# Side-chain changes in a minibinder against an Arf-GAP domain-containing protein

The target was an Arf-GAP domain-containing protein from Kickxellomycotina.

Target sequence: MQERHEKILVAMTKEPANALCADCGQPGPRWASWNIGVFLCIRCSGFHRKMGTHISKVKSISLDVWTAEQIEAIQAKGNAKVNAQYNPNAELHPPPSGDREMEQYIRNKYERRLFMTQSSRVSTPTLTHPILNGSILGPMSMDLAGP

Starting binder sequence: QAEREAQEAENYSPEDYIRKILEVIDELIYLLDEAYKSNDPSIYDDQIRFILKQLFNLLKRFLAQQ

A model of the two together, with the target as the first chain:
Amino acid sequence: MQERHEKILVAMTKEPANALCADCGQPGPRWASWNIGVFLCIRCSGFHRKMGTHISKVKSISLDVWTAEQIEAIQAKGNAKVNAQYNPNAELHPPPSGDREMEQYIRNKYERRLFMTQSSRVSTPTLTHPILNGSILGPMSMDLAGP
Amino acid sequence: QAEREAQEAENYSPEDYIRKILEVIDELIYLLDEAYKSNDPSIYDDQIRFILKQLFNLLKRFLAQQ
């Protein structure tokens, strides 16, 4: 049911995390990457498309036909979960405002995965770094700068 | 239900097709406004082609069902 699938996607965009573009924060995303599992504004969806379908498979919430598998894929994720994986220390990697910089930011985030930590990439219990230590570190990479 | 989803895309009422076509055109207008504001409008080229392809496919299906 295409109309039912669209209603599901629209309902997801009403959740606070999905109400803003996953990458730049612009309100009212009308596009998505169904394999990555994020809702995107039209500009950032364009940068996702430029990375290629081997990285990001972009669809319009209202203009594309979504399969049940694609709906299930995005329902399992959403902006909050994906950003916890791809950009767990978001204060260290704020989105830029310029178009050229945003394109590079998106490639760094998803293609090069530069904002991920070992915890977000691999199941690792421990310890030394980022959030799990509860150390004096804020996310400001203090242990890397420290000493 | 699942099998109807694929088939229902082929059996839109005329009113459903017109509504969807208007949504595609509205999205295209929004896209063109964003491109106009951009320092590098070419970043929207693939999206423009994609939206136009969706519009073309909707029109083809609409005509095939008339």

All structures and binding effects were predicted by computation, and none was measured.

## N39->E, Q47->M and F50->Y

The variant combining N39->E, Q47->M and F50->Y was flagged as probably far tighter than the starting design. In the binder's third helix, Q47 had hydrogen-bonded to target S45 and the I42 backbone. Methionine gave up these bonds but spread across target W31, I42, S45, G46 and R49, a surface that plausibly suited a flexible, nonpolar chain. Binder Y50 still lay against target W31 and R49 and added a hydrogen bond to D64, while loop residue E39 made no lasting contact. The pose also shifted, and no single change could be credited. This variant became the parent.

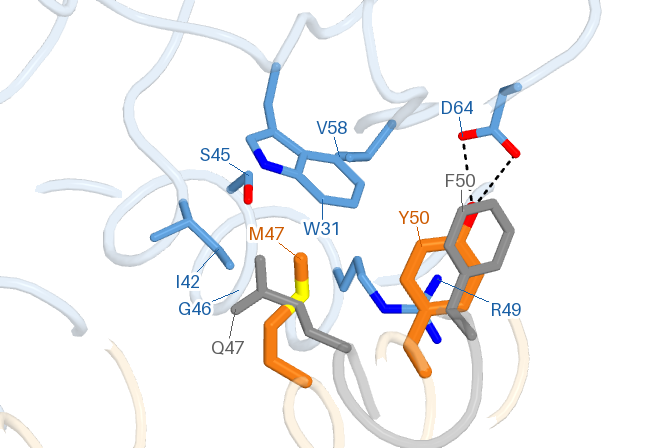
Q47->M and F50->Y near target W31, I42, R49 and D64, with old side chains gray, new ones orange and target residues blue. Here and below, any dashes link polar atoms that lie close in one sampled model; the text follows the consensus of the predictions, so the two can differ.

## K20->L, I43->V and D46->G

Here K20->L, I43->V and D46->G were examined, and predicted binding was greatly diminished. In the second helix, leucine replaced the lysine's salt bridge to target E6 and hydrogen bond to the S62 backbone with a nonpolar contact at L63. In the third, valine stayed against target F47, but glycine lost the salt bridge to target R49. The missing charge pairs were a likely cause, and the parent was retained.

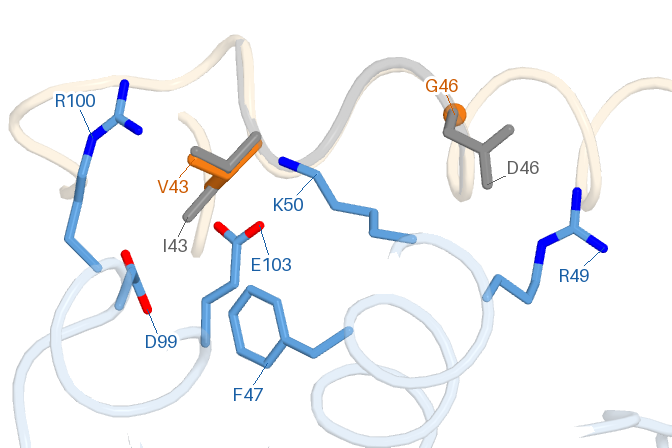
I43->V and D46->G beside target F47, R49, D99 and R100.

## D46->W

The model estimated that D46->W sharply weakened binding. Tryptophan lay against target G46 and R49 and hydrogen-bonded to the G46 backbone, but the salt bridge to R49 disappeared and the pose moved. Added surface apparently could not replace a well-placed negative charge, and the change was dropped.

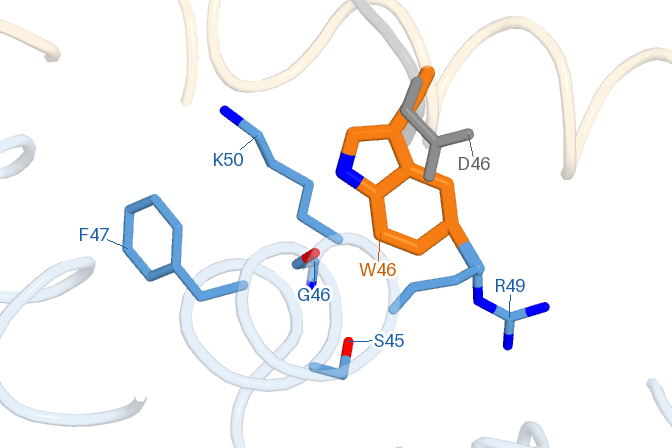
D46->W with target G46, R49 and their neighbors.

## E8->L, E23->L and E27->L

Together, E8->L, E23->L and E27->L were predicted to give looser binding than the parent. Binder L8, in a loop, found a new contact with target V65. In the second helix, however, both glutamates had paired with target R30, and they had hydrogen-bonded to S62 and W31 respectively. Binder L23 rested on target L63, and L27 only grazed the surface. Depriving the arginine of these partners probably outweighed the nonpolar gains. None of the changes was kept.

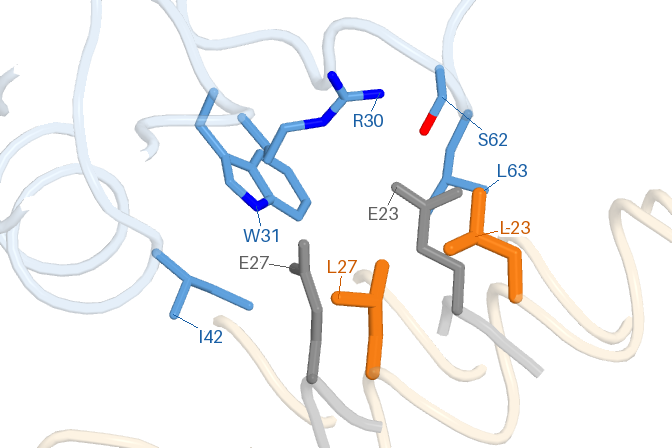
E23->L and E27->L near target R30, W31, S62 and L63.

## K20->M, V24->F and I43->W

When K20->M, V24->F and I43->W were examined, modelled binding fell steeply. Methionine lost the lysine's bonds to target E6 and S62, although binder R19 now paired with E6. Phenylalanine met target L63 as valine had, and tryptophan added target R100 to the existing contacts with F47 and D99. Either the lost lysine or the added bulk could have been responsible. The parent stood.

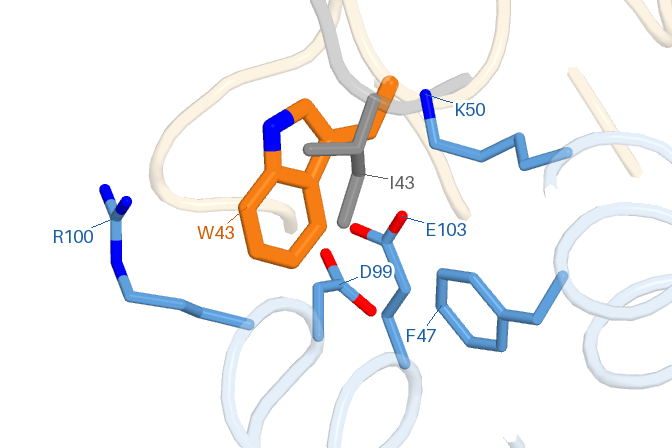
I43->W among target F47, D99 and R100.

## E10->M, K20->S and M47->N

By the model's estimate, E10->M, K20->S and M47->N greatly reduced binding. Loop position 10 lost its contact with target M1, and serine made neither of the lysine's polar bonds. Asparagine regained a hydrogen bond to the target's I42 backbone but surrendered most of methionine's broad contact. The pose shifted, and binder D46 parted from target R49. With so many losses, no single cause emerged, and the variant was set aside.

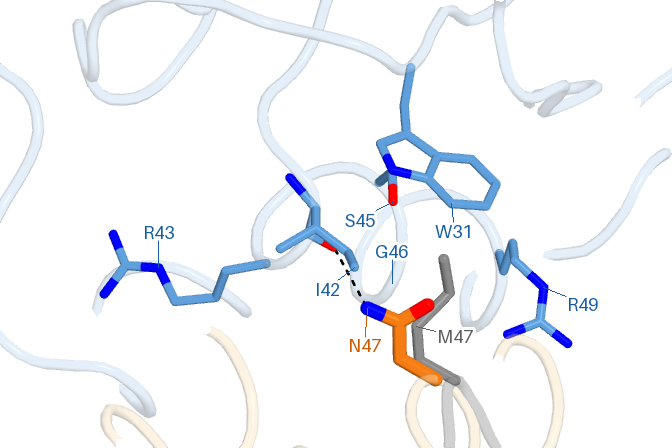
M47->N with target W31, I42, S45, G46 and R49.

## E23->Q

In the predictions, E23->Q was probably indistinguishable from the parent. Glutamine still lay along target R30 and hydrogen-bonded to S62, losing only the salt bridge. This charge seemed dispensable, perhaps because binder E27, a helical turn away, also paired with the arginine. The parent kept E23.

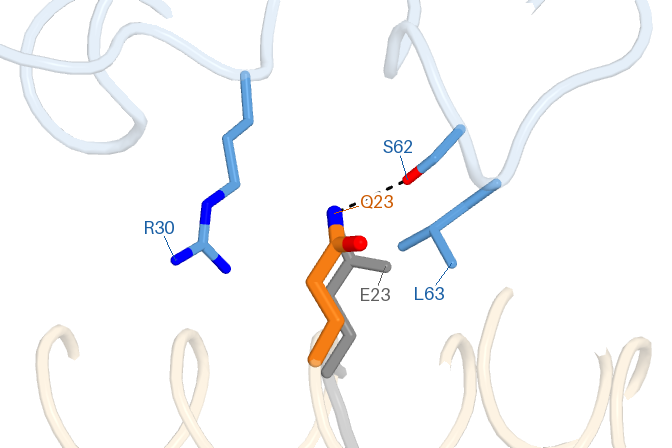
E23->Q beside target R30, S62 and L63.

## E27->D

Here E27->D was examined, and computed binding was enhanced. Aspartate preserved the salt bridge to target R30 and the contact with I42, while giving up glutamate's packing against R30 and W31 and its hydrogen bond to W31. The contacts alone did not explain the gain, though a shorter acid may pay less entropy to hold the same charge pair. This variant became the parent.

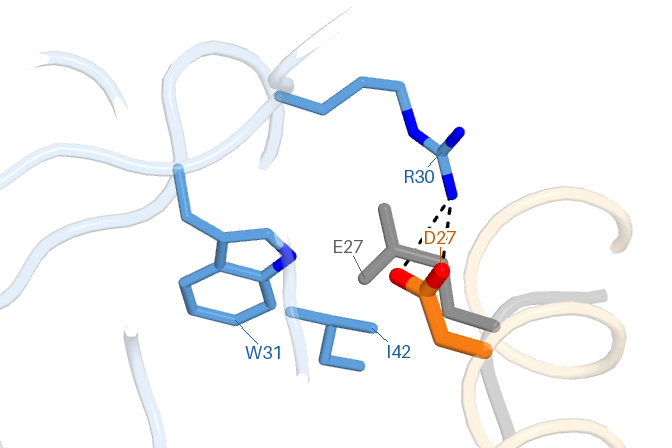
E27->D with target R30, W31 and I42.

## Q54->K

The model estimated that Q54->K left binding about the same. At this third-helix position, a hydrogen bond to target D64 became a salt bridge, and lysine touched target W31 as well as L63. The cost of drawing a charge out of water may have offset these gains. The change was not adopted.

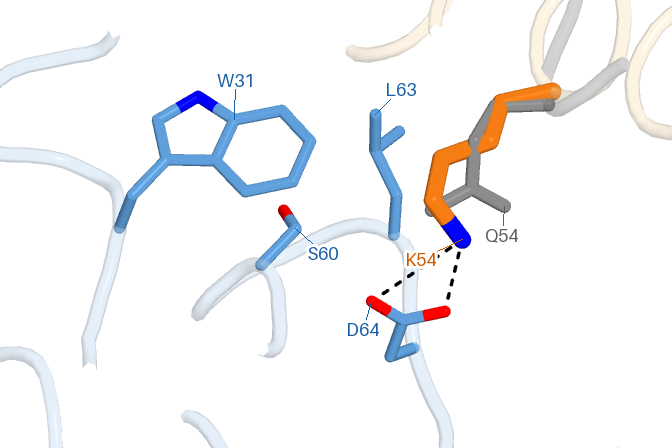
Q54->K near target W31, L63 and D64.

## Q7->Y

The Q7->Y variant was expected to bind about as tightly as the parent. Neither side chain at this first-helix position held a lasting contact with the target, so the ring presumably had nothing to engage. The binder kept Q7.

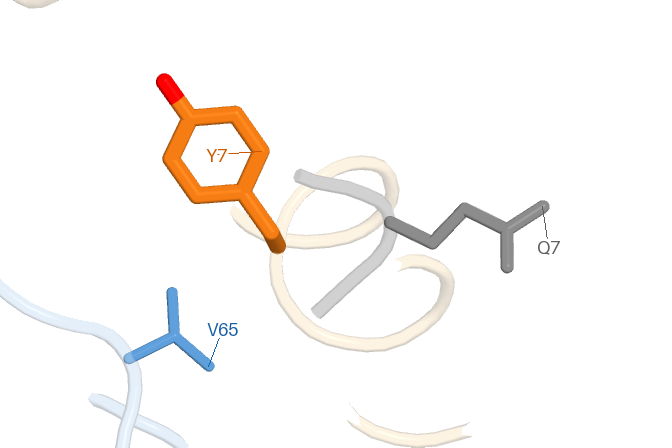
Q7->Y shown with target V65.

## V24->A

When V24->A was examined, predicted binding was essentially unaffected. Alanine still reached target L63 from the second helix, suggesting that valine's extra methyl groups contributed little. The parent was unchanged.

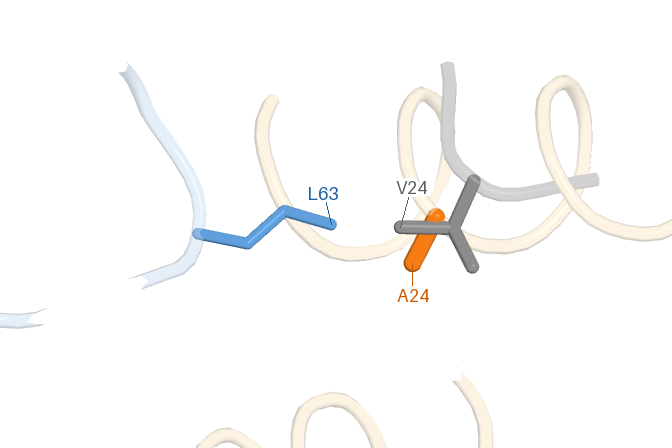
V24->A beside target L63.

## L28->I, D40->L and L58->F

The model estimated that L28->I, D40->L and L58->F boosted binding. In the loop before the third helix, binder D40 had touched target R100, whereas leucine extended across D99, R100 and E103, plausibly along their carbon stems. In the third helix, L58 had only brushed target L63, while phenylalanine settled against both L63 and Q2. Binder position 28 stayed out of contact, but Y12 gained contacts with target Q2, E3 and E6. Broader coverage probably helped, although the contributions were not separated. All three changes entered the parent.

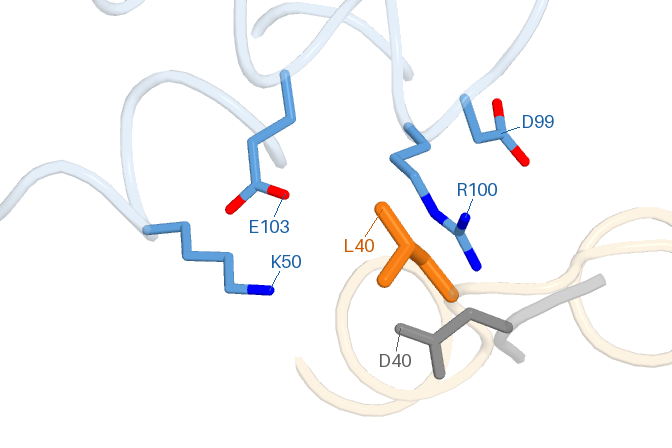
D40->L with target D99, R100 and E103.

## A6->M, V24->A and D46->A

The combination of A6->M, V24->A and D46->A was predicted to bind far more loosely than the parent. The model could not place this binder reliably, so its new contacts could not be read. In the parent, A6 had made no lasting contact, V24 had touched target L63, and D46 had paired with target R49. Earlier variants made the lost aspartate the leading suspect. The combination was discarded.

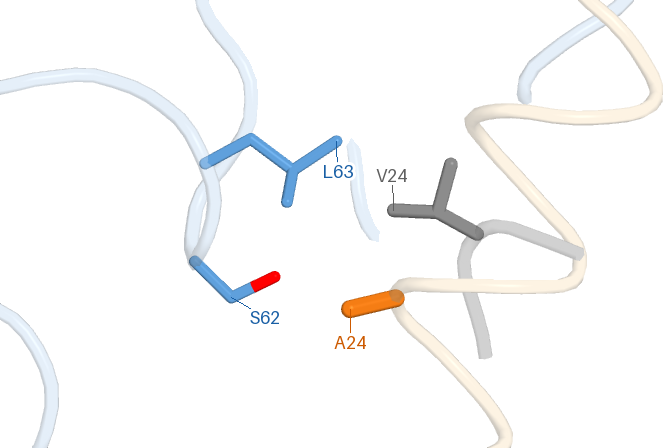
V24->A shown with target S62 and L63.

## N11->R, D27->F and I43->V

Here N11->R, D27->F and I43->V were examined, and computed binding was much diminished. Arginine formed a new salt bridge from the binder's loop to target E3, and valine kept isoleucine's contacts with target G46, F47 and K50. Phenylalanine covered target R30, W31 and I42 but could not pair with the charge of R30, a plausible source of the decline. Binder Y12 also lost its hold on target E6. The parent was retained.

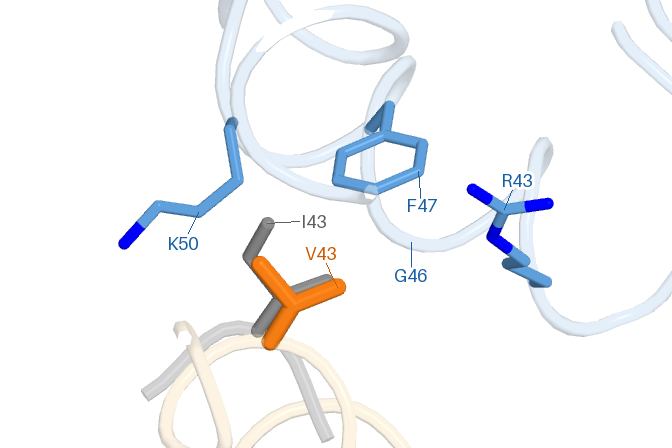
I43->V near target G46, F47 and K50.

## D46->A

By the model's estimate, D46->A alone severely weakened binding. Alanine lost the salt bridge to target R49 and made no lasting contact in its place. Since both a small and a large replacement had now fared badly on their own, the missing carboxylate was a better explanation than size. The binder kept D46.

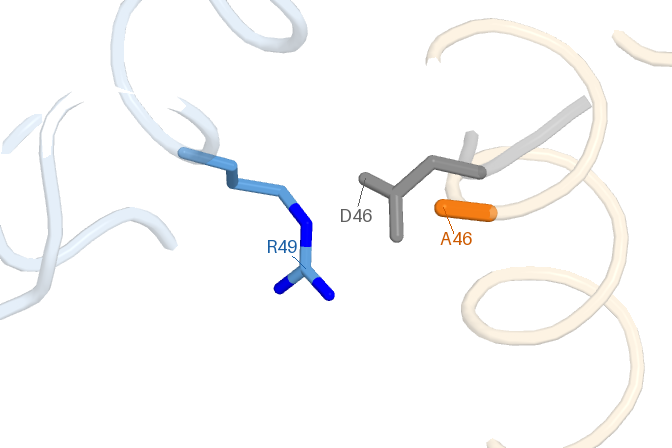
D46->A beside target R49.

## V24->A, L31->F and Q54->K

The model flagged V24->A, L31->F and Q54->K together as probably looser than the parent. Alanine now only skimmed target L63, and lysine paired with target D64 but left L63. In the second helix, phenylalanine reached beyond target I42 to R43, which lost its packing against binder Y44. The other two changes had each been neutral in an earlier parent, so suspicion fell on L31->F. None was carried forward.

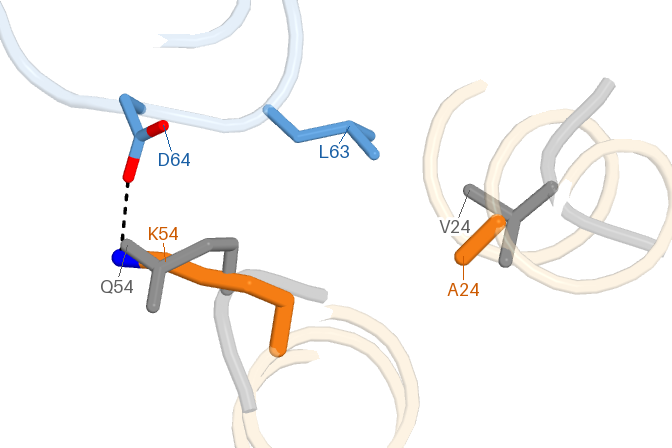
Q54->K and V24->A with target L63 and D64.

## L31->F

When L31->F was examined alone, predicted binding dropped sharply. The ring again touched target I42 and R43, where leucine had met only I42. Meanwhile, binder Y30 lost target I42, and binder Y44 lost its hydrogen bond and packing with target R43, suggesting that the ring displaced useful neighbors. The contacts did not clearly explain why the preceding combination suffered less. Leucine stayed.

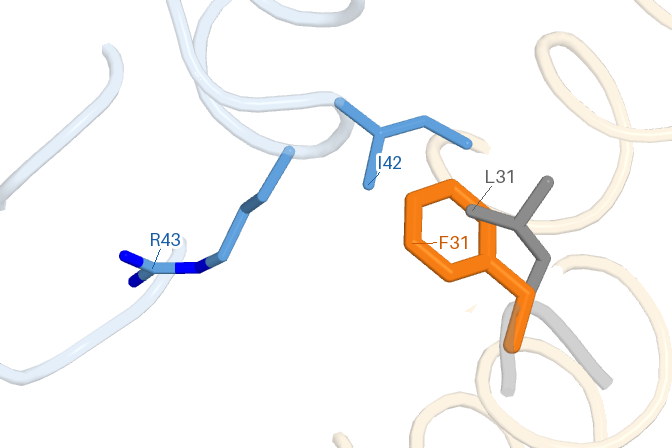
L31->F beside target I42 and R43.

## A6->M

The model estimated that A6->M did not appreciably change binding. Neither residue engaged the target steadily from the first helix, consistent with D46->A having driven the earlier loss when the two appeared with V24->A. The change was not kept.

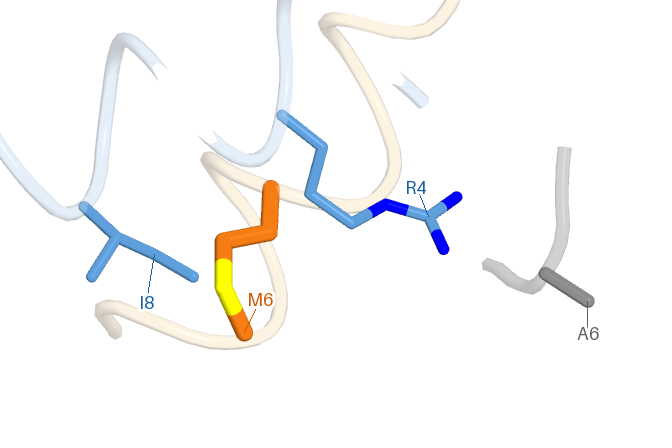
A6->M with target R4 and I8, the old binder overlaid on the new pose.

## E34->M

Predicted binding of the E34->M variant was probably no different from the parent's. This second-helix glutamate had no lasting target contact, and methionine only grazed target R43, apparently too lightly to matter. The parent was retained.

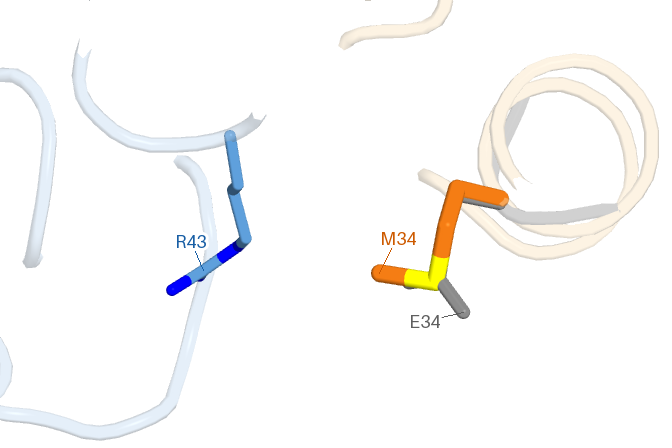
E34->M near target R43.

## The final design

The best design was the variant that added L28->I, D40->L and L58->F to the earlier N39->E, Q47->M, F50->Y and E27->D. It was predicted to bind far better than the starting design, with a confidently modelled interface.

Final binder sequence: QAEREAQEAENYSPEDYIRKILEVIDDIIYLLDEAYKSELPSIYDDMIRYILKQLFNFLKRFLAQQ

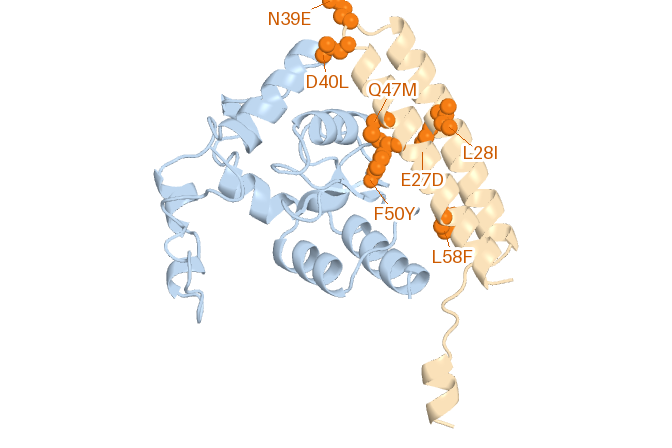
The final complex, with the target pale blue, the binder pale orange and side chains that differ from the start as orange spheres.

## What the predictions favored

The predictions favored acids opposite the target's R49 and R30. Binder D46, paired with R49, was the clearest requirement, since every variant lacking it fared far worse. At binder position 27, facing R30, aspartate outperformed glutamate, whereas the charge at position 23 was dispensable. Binder K20, bonded to target E6 and S62, also appeared worth keeping, although it was only replaced alongside other changes.

Around these charge pairs, the favored designs placed a flexible, nonpolar M47 over target W31, I42 and G46, and an aromatic Y50 against target W31 and R49. They set L40 along target D99, R100 and E103, and F58 against target Q2 and L63. These preferences, like that for I43 against target F47, rested on combined changes. The preference for leucine over phenylalanine at binder position 31, beside target I42, was shown in isolation.

The single changes tried at binder positions 6, 7, 24, 34 and 54 made little difference. What the predictions argued against was trading the salt bridges at binder positions 20, 27 and especially 46 for uncharged side chains, or adding bulk at position 31 at the expense of neighboring contacts.